The target was the MGS-like domain of the carbamoyl phosphate synthase large chain from Thermotoga neapolitana: NPLPTEGAILATIADKDKRDAIPLLAHLADMGFEIYATKGTAKALQSHGVDVKVVPKVGEGRPDVIDLLEQGKISLVVITQSSDEPSLVAVSHGKDPFKVEGRRTVGYMIRTTALKRKIPYLTTVEALRAAVAAIRKMKRGSIVKVRKLTDTWKM

The starting design was a 65-residue minibinder: SEEKWREYLEFALAILFGPGSPEGKKILKKIKTKEQAIEYVKEAIKRNPENKGELESLLERIEEA

Computed backbone of the complex, before any changes:
Amino acid sequence: NPLPTEGAILATIADKDKRDAIPLLAHLADMGFEIYATKGTAKALQSHGVDVKVVPKVGEGRPDVIDLLEQGKISLVVITQSSDEPSLVAVSHGKDPFKVEGRRTVGYMIRTTALKRKIPYLTTVEALRAAVAAIRKMKRGSIVKVRKLTDTWKM
Amino acid sequence: SEEKWREYLEFALAILFGPGSPEGKKILKKIKTKEQAIEYVKEAIKRNPENKGELESLLERIEEA
């Protein structure tokens, strides 16, 4: 799917990436995109002067990030990841299958839902940087094919 | 729909066992009905207070599907 030139962005950015990602998201906001973000990312965007709508994570109330994706309001997802790193290995304590050490899998749920809804998603700052550049060119009047970039960043 | 409640069940299993785990896949295959999924997640909530909020939200979605 091609990169969008308008609509709303769902952003959840790992702390390590915020310094680099927040200005890039600000550029997208300046181009007219609405920005939705989870609490920590929203605070960083707000501190950078970006209007942002706060959306709950799964379990923090509804409508949450999954509801937003299911409603078709989001045209681009930007998710950089630290939340899956320790939870890639789930360990059951003893023999009880309900006792779990695994971490929260919000990133997994967001990516899976975006994939099924055919919403492009970006998982690295470098992908976001490239997408901002591509979208800027698309909006300057010439239709720039972003086929290669879209195919690369969908993964 | 069956596609929807299975998706939410898979999310619940990912919380419990990790995404794509052998344990989760086995359970996803065993559960045949929405009612079985509801019962499973209700039991998981009782035994896993650490993830109660997330599991309750997914249960709600399973029930709605």

The site had a largely nonpolar helical patch next to a charged one. From the binder's first helix, Phe11 lay against target Tyr108, Met109 and Thr112, while binder Ala14 and the loop residue Pro19 also rested on Tyr108. Around them, binder Lys4 and Glu7 formed salt bridges with target Glu70 and Lys116, respectively. From the binder's fourth helix, Glu54 touched target Val58, Leu58 met target Met109, and Glu60, Arg61 and Glu64 faced the target's charged cluster of Arg62, Asp64 and Asp67.

All structures and binding changes described here were computed predictions, not laboratory measurements.

## Step 1: Ala14 and Glu54

Mutating the binder's alanine 14 to leucine and glutamate 54 to asparagine made the modelled interaction much weaker. Ala14 had sat against target Tyr108, and Glu54 against target Val58, but the variant could not be placed reliably. Leucine may have crowded the tyrosine, or the shorter asparagine may have lost the valine. The starting design remained the current lead.

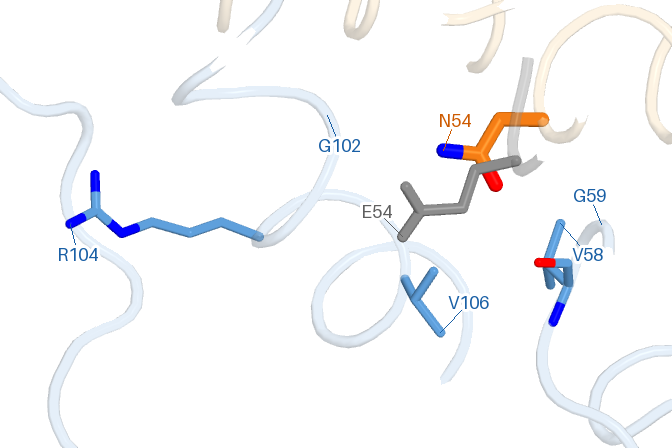
Glutamate 54 to asparagine near target Val58, Gly59 and Val106, with the old side chain gray, the new one orange and target residues blue. These views use one predicted model apiece and draw its polar contacts as dashes; only those that persist from model to model count as bonds in the text.

## Step 2: Phe11 and Ala14

With phenylalanine 11 changed to asparagine and alanine 14 to arginine, the modelled interaction weakened sharply. No trustworthy complex emerged. A small amide would probably cover target Tyr108, Met109 and Thr112 poorly compared with a ring, and arginine put a long, charged chain where a methyl group had met Tyr108. Both mutations were dropped.

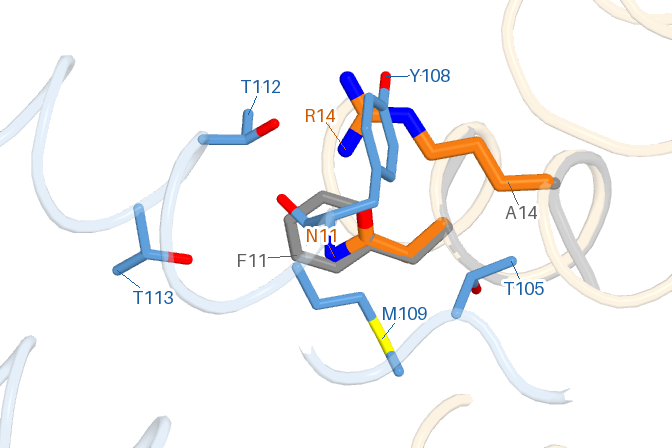
Phenylalanine 11 to asparagine and alanine 14 to arginine, overlaid on the earlier pose beside target Tyr108, Met109 and Thr112.

## Step 3: Phe11 and Tyr40

Phenylalanine 11 to leucine, paired with tyrosine 40 to phenylalanine, gave a far weaker modelled interaction and was discarded. The binder's placement became uncertain. Tyr40, in its third helix, had made no lasting target contact, so suspicion fell on position 11. Leucine kept the hydrophobic character but lacked the broad, flat face that had spanned the target helix.

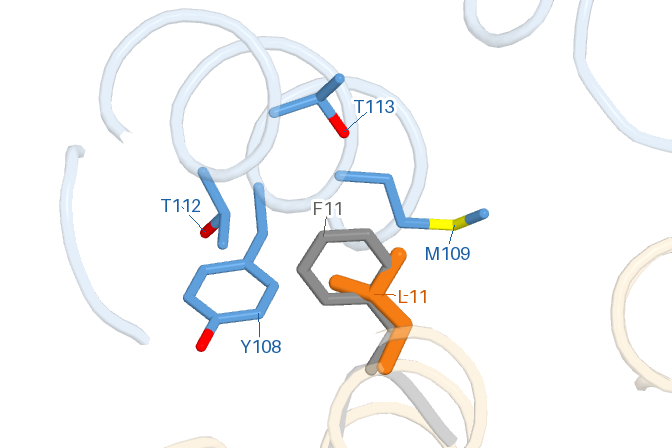
Phenylalanine 11 to leucine, with target Tyr108, Met109, Thr112 and Thr113.

## Step 4: Lys4 and Gly53

The modelled interaction was essentially unchanged by lysine 4 to leucine and glycine 53 to lysine, so the current lead stood. Leu4 only grazed target Glu70, giving up the salt bridge, while Lys53 in the fourth helix settled against target Gly59, which the glycine had hardly reached. Binder Phe17 gained contact with target Phe98, and binder Glu54 left target Val58. Gains and losses may have cancelled.

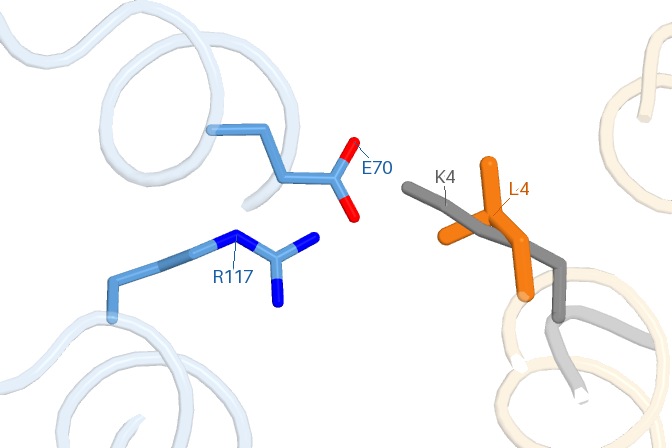
Lysine 4 to leucine, with target Glu70 and Arg117.

## Step 5: Glu43 and Leu58

Changing glutamate 43 to alanine and leucine 58 to alanine weakened the modelled interaction, and neither was kept. Position 43, in the third helix, had no persistent target contact in either form. Ala58 no longer reached target Met109 as leucine had, and binder Glu10 lost a hydrogen bond to target Tyr108. Reduced hydrophobic packing was a plausible cause.

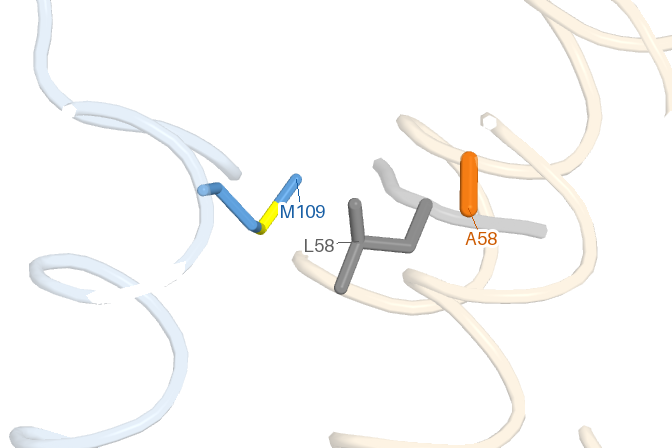
Leucine 58 to alanine, beside target Met109.

## Step 6: Glu43 and Arg61

Glutamate 43 to asparagine and arginine 61 to leucine left the modelled interaction much weaker, and the pair was set aside. There was no dependable pose to inspect. Binder Arg61 had lain along target Arg62 and Ile66 and formed salt bridges with Asp64 and Asp67. Those acids probably offset the nearby positive charge of Arg62, and leucine could pair with neither.

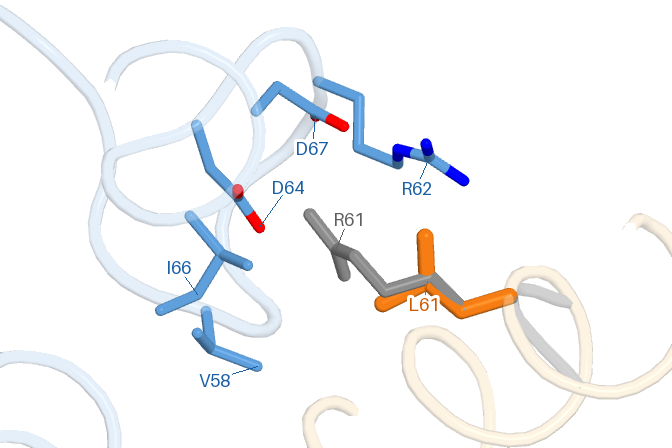
Arginine 61 to leucine, superimposed on the earlier pose among target Arg62, Asp64, Ile66 and Asp67.

## Step 7: Phe17 and Glu43

After phenylalanine 17 to glutamine and glutamate 43 to glutamine, the modelled interaction held level. Neither position engaged the target steadily before or after, which may explain why the first helix could spare this ring. Binder Ile15 picked up contact with target Met109 without evident benefit, and the current lead stayed.

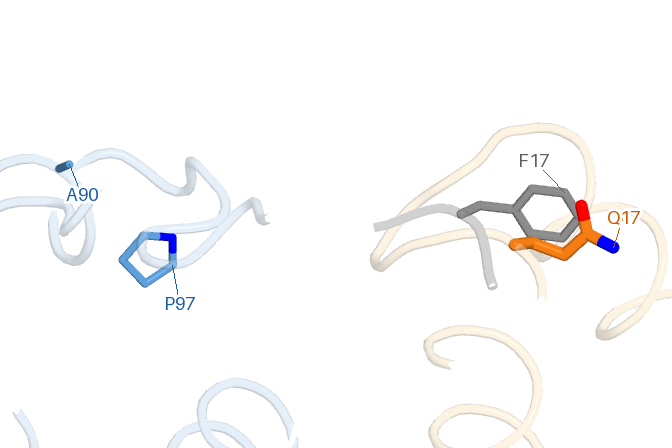
Phenylalanine 17 to glutamine, with target Ala90 and Pro97.

## Step 8: Lys4 and Leu16

Lysine 4 to asparagine came with leucine 16 to aspartate, and the modelled interaction got weaker. The salt bridge to target Glu70 disappeared and the binder shifted: its Tyr8 met Glu70 and its Ile15 met target Met109, while its Glu10 lost the hydrogen bond to target Tyr108. Position 16 had no stable target contact either way, but aspartate, a poor helix former, may have unsettled the first helix. Neither mutation was retained.

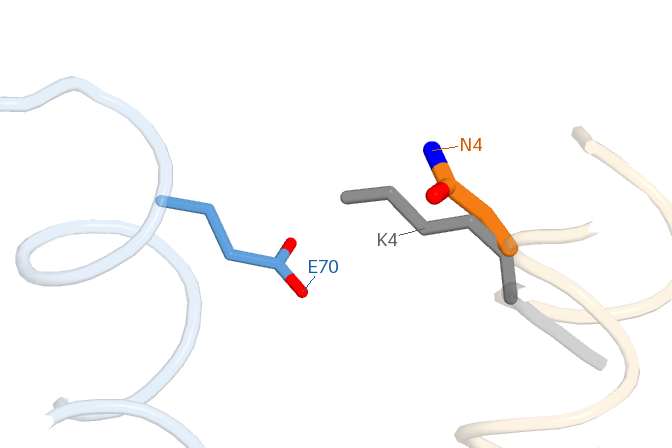
Lysine 4 to asparagine, near target Glu70.

## Step 9: Gly53 and Leu58

Mutating glycine 53 to aspartate and leucine 58 to methionine made the modelled interaction stronger. Asp53 rested on target Gly59, which glycine had only brushed, and Met58 preserved the contact with target Met109. Replacing glycine may have added surface or steadied the fourth helix, and flexible methionine may have fitted more comfortably, but their effects could not be separated. This variant became the current lead.

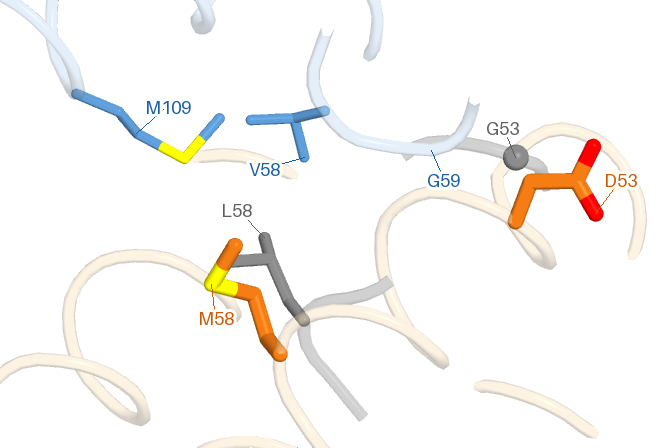
Leucine 58 to methionine and glycine 53 to aspartate, with target Val58, Gly59 and Met109.

## Step 10: Pro19 and Ser57

A much weaker modelled interaction followed proline 19 to aspartate and serine 57 to methionine, so both were dropped. In the current lead, Pro19 touched target Thr105 and Tyr108; Asp19 kept only the tyrosine. Ser57 had skimmed a target loop, whereas Met57 pressed on its Gly59, Gly61 and Arg62. The pose moved and binder Met58 lost target Met109, suggesting that the added bulk displaced the fourth helix, although losing the rigid proline could also have mattered.

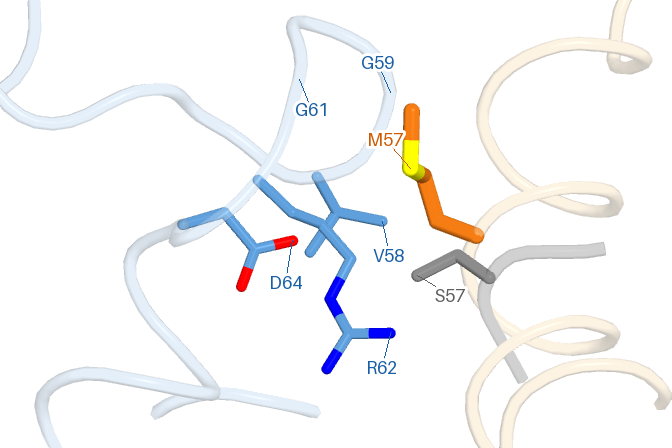
Serine 57 to methionine, with target Gly59, Gly61 and Arg62.

## Step 11: Asn51 and Arg61

Asparagine 51 to glutamate and arginine 61 to glycine greatly weakened the modelled interaction and were not kept. The variant found no convincing position on the target. Asn51, in a binder loop, had made only glancing contact with target Phe98 and Arg103. The likelier cause was glycine at 61, which could not bridge to target Asp64 and Asp67 and may have loosened the helix.

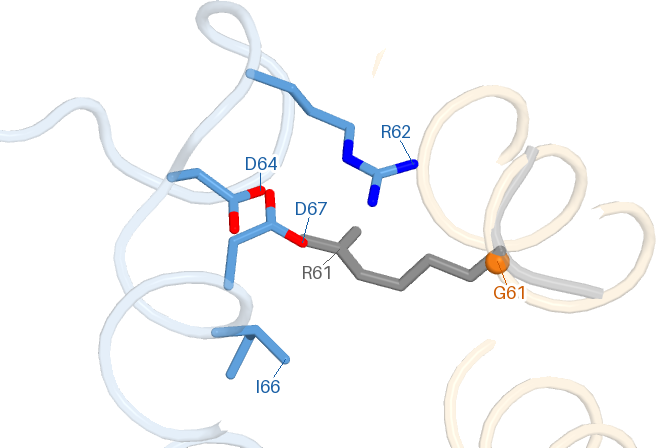
Arginine 61 to glycine, laid over the earlier pose with target Arg62, Asp64, Ile66 and Asp67.

## Step 12: Glu3 and Lys4

With glutamate 3 changed to proline and lysine 4 to arginine, the modelled interaction grew stronger, and both entered the current lead. Position 3, just ahead of the first helix, stayed out of steady contact. Arg4 kept the salt bridge to target Glu70, despite lying near the positive target Arg117. Binder Glu7 no longer sat close to the like-charged Glu70, though binder Glu10 lost its hydrogen bond to target Tyr108. Better charge pairing or a proline-stabilized helix start could have explained the gain.

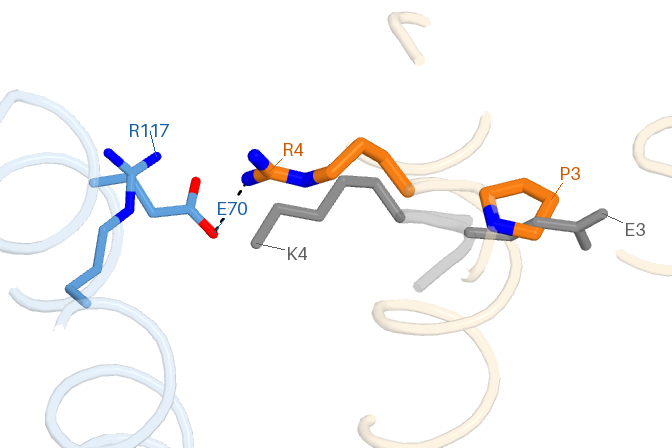
Lysine 4 to arginine and glutamate 3 to proline, with target Glu70 and Arg117.

## Step 13: Pro19 and Arg61

The modelled interaction became far weaker with proline 19 to phenylalanine and arginine 61 to isoleucine, and the current lead stood. No reliable arrangement showed whether Phe19 could replace proline against target Tyr108. Isoleucine, like leucine and glycine before it, offered no charge to target Asp64 and Asp67. The pattern pointed to Arg61, although each replacement had come with another mutation.

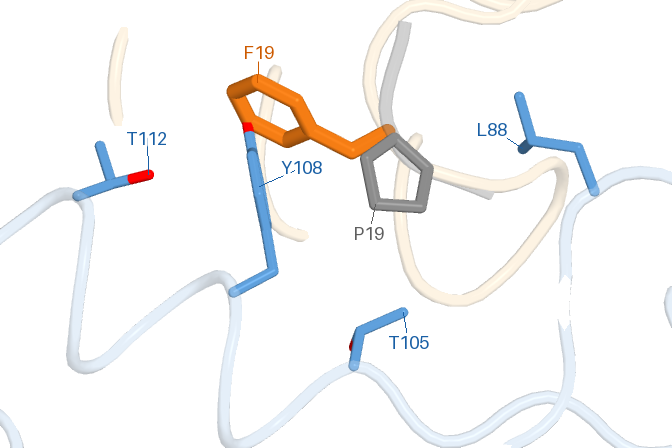
Proline 19 to phenylalanine, overlaid on the earlier pose near target Leu88, Thr105 and Tyr108.

## Step 14: Arg4 and Pro19

Changing arginine 4 to asparagine and proline 19 to leucine weakened the modelled interaction severely, and both were discarded. Asn4 lost the salt bridge to target Glu70, and binder Met58 lost a contact with target Val58. Leu19 still lay on target Tyr108. Since losing that bridge had been tolerated in step 4, an altered loop shape without proline may have contributed.

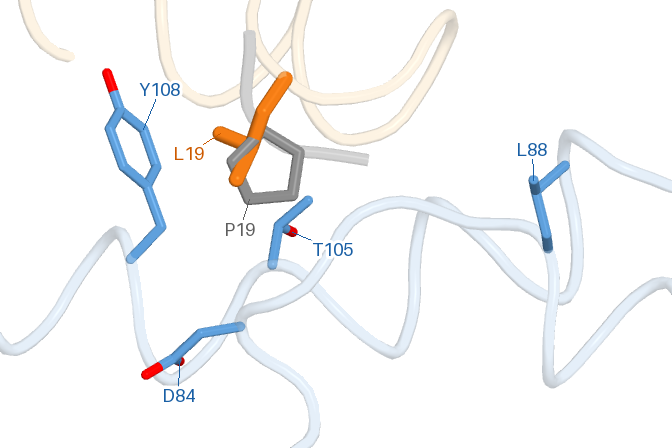
Proline 19 to leucine, with target Leu88, Thr105 and Tyr108.

## Step 15: Asn51 and Glu54

Asparagine 51 to lysine and glutamate 54 to methionine strengthened the modelled interaction and were carried into the current lead. Neither residue at 51 held a steady target contact here. The pose shifted, with Met54 lying against target Val58 as glutamate had. A nonpolar chain probably suited the valine better than a charged one, though a contribution from Lys51 could not be excluded.

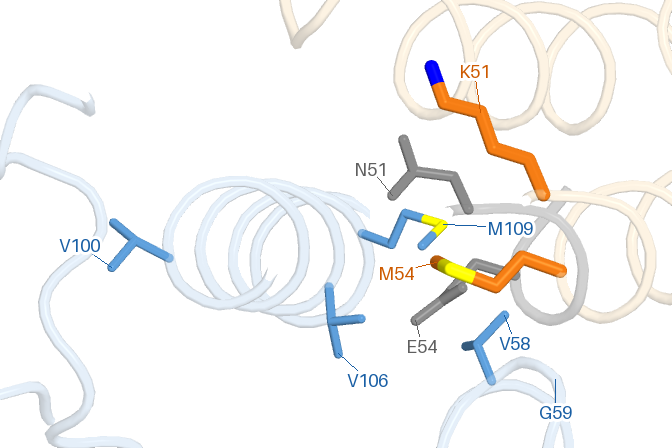
Glutamate 54 to methionine and asparagine 51 to lysine, with target Val58, Val100, Val106 and Met109.

## Step 16: Phe11 and Ala14

Phenylalanine 11 to leucine, this time with alanine 14 to lysine, produced a much weaker modelled interaction and was not adopted. Leu11 retained target Met109 but lost Tyr108 and Thr112. Lys14 gave up alanine's contact with Tyr108 and merely brushed target Thr105. Together with the first three steps, this suggested that the patch suited a broad ring with a small neighbour one helical turn away.

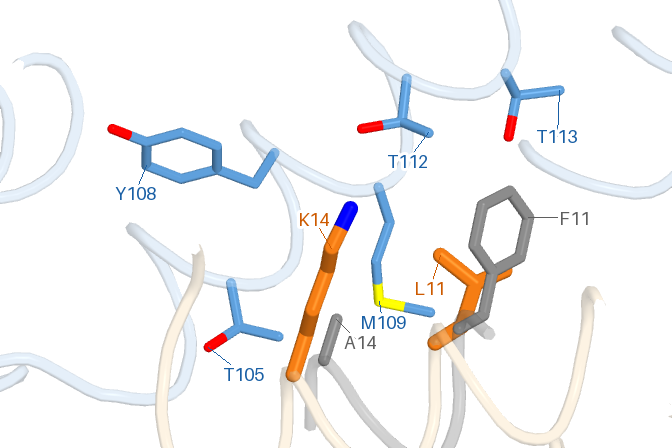
Phenylalanine 11 to leucine and alanine 14 to lysine, with target Thr105, Tyr108, Met109 and Thr112.

## Step 17: Asp53 and Ser57

When aspartate 53 went to threonine and serine 57 to threonine, the modelled interaction got much weaker, leaving the current lead in place. Thr53 still met target Gly59, Thr57 leaned on target Arg62 where serine had only skimmed the loop, and binder Glu7 again approached the like-charged target Glu70. These modest changes did not explain so large a loss. Threonine's branched side chain may have strained the fourth helix.

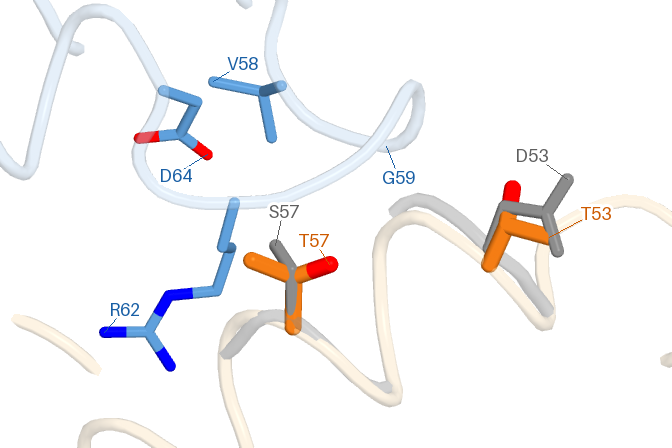
Serine 57 to threonine and aspartate 53 to threonine, with target Val58, Gly59, Arg62 and Asp64.

## The final design

The best design came from step 15, with a modelled interaction far stronger than at the start: SEPRWREYLEFALAILFGPGSPEGKKILKKIKTKEQAIEYVKEAIKRNPEKKDMLESMLERIEEA

It carried Pro3, Arg4, Lys51, Asp53, Met54 and Met58, acquired in pairs in steps 9, 12 and 15.

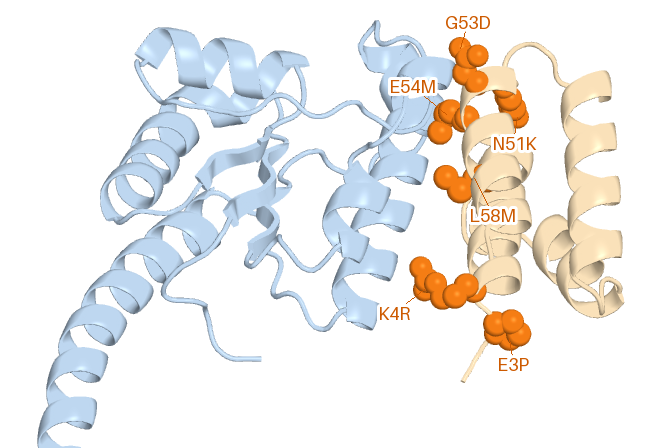
The whole final complex, with the target pale blue, the binder pale orange and side chains that differ from the start as orange spheres.

## What this target wants from a binder

On the binder's first helix and following loop, the predictions favored an aromatic Phe11 across target Tyr108, Met109 and Thr112, with a small Ala14 and a rigid Pro19 against Tyr108. In the final complex, binder Ile15 added nonpolar contact with target Met109, binder Arg4 and Tyr8 engaged target Glu70, and binder Glu7 paired with target Lys116.

On the fourth helix, they favored a positive Arg61 facing target Asp64 and Asp67, methionine at 54 against target Val58, and aspartate at 53 against target Gly59. A sizeable nonpolar residue at binder position 58 also seemed preferred, although Met58 was not among the final contacts. Binder Glu60 and Glu64 paired with target Arg62 but were never varied.

The predictions argued against removing the binder's Phe11, Pro19 or Arg61, enlarging its Ala14 or Ser57, or placing asparagine at 4 or alanine at 58. Because every step changed two residues, each of these preferences remained an inference from paired mutations.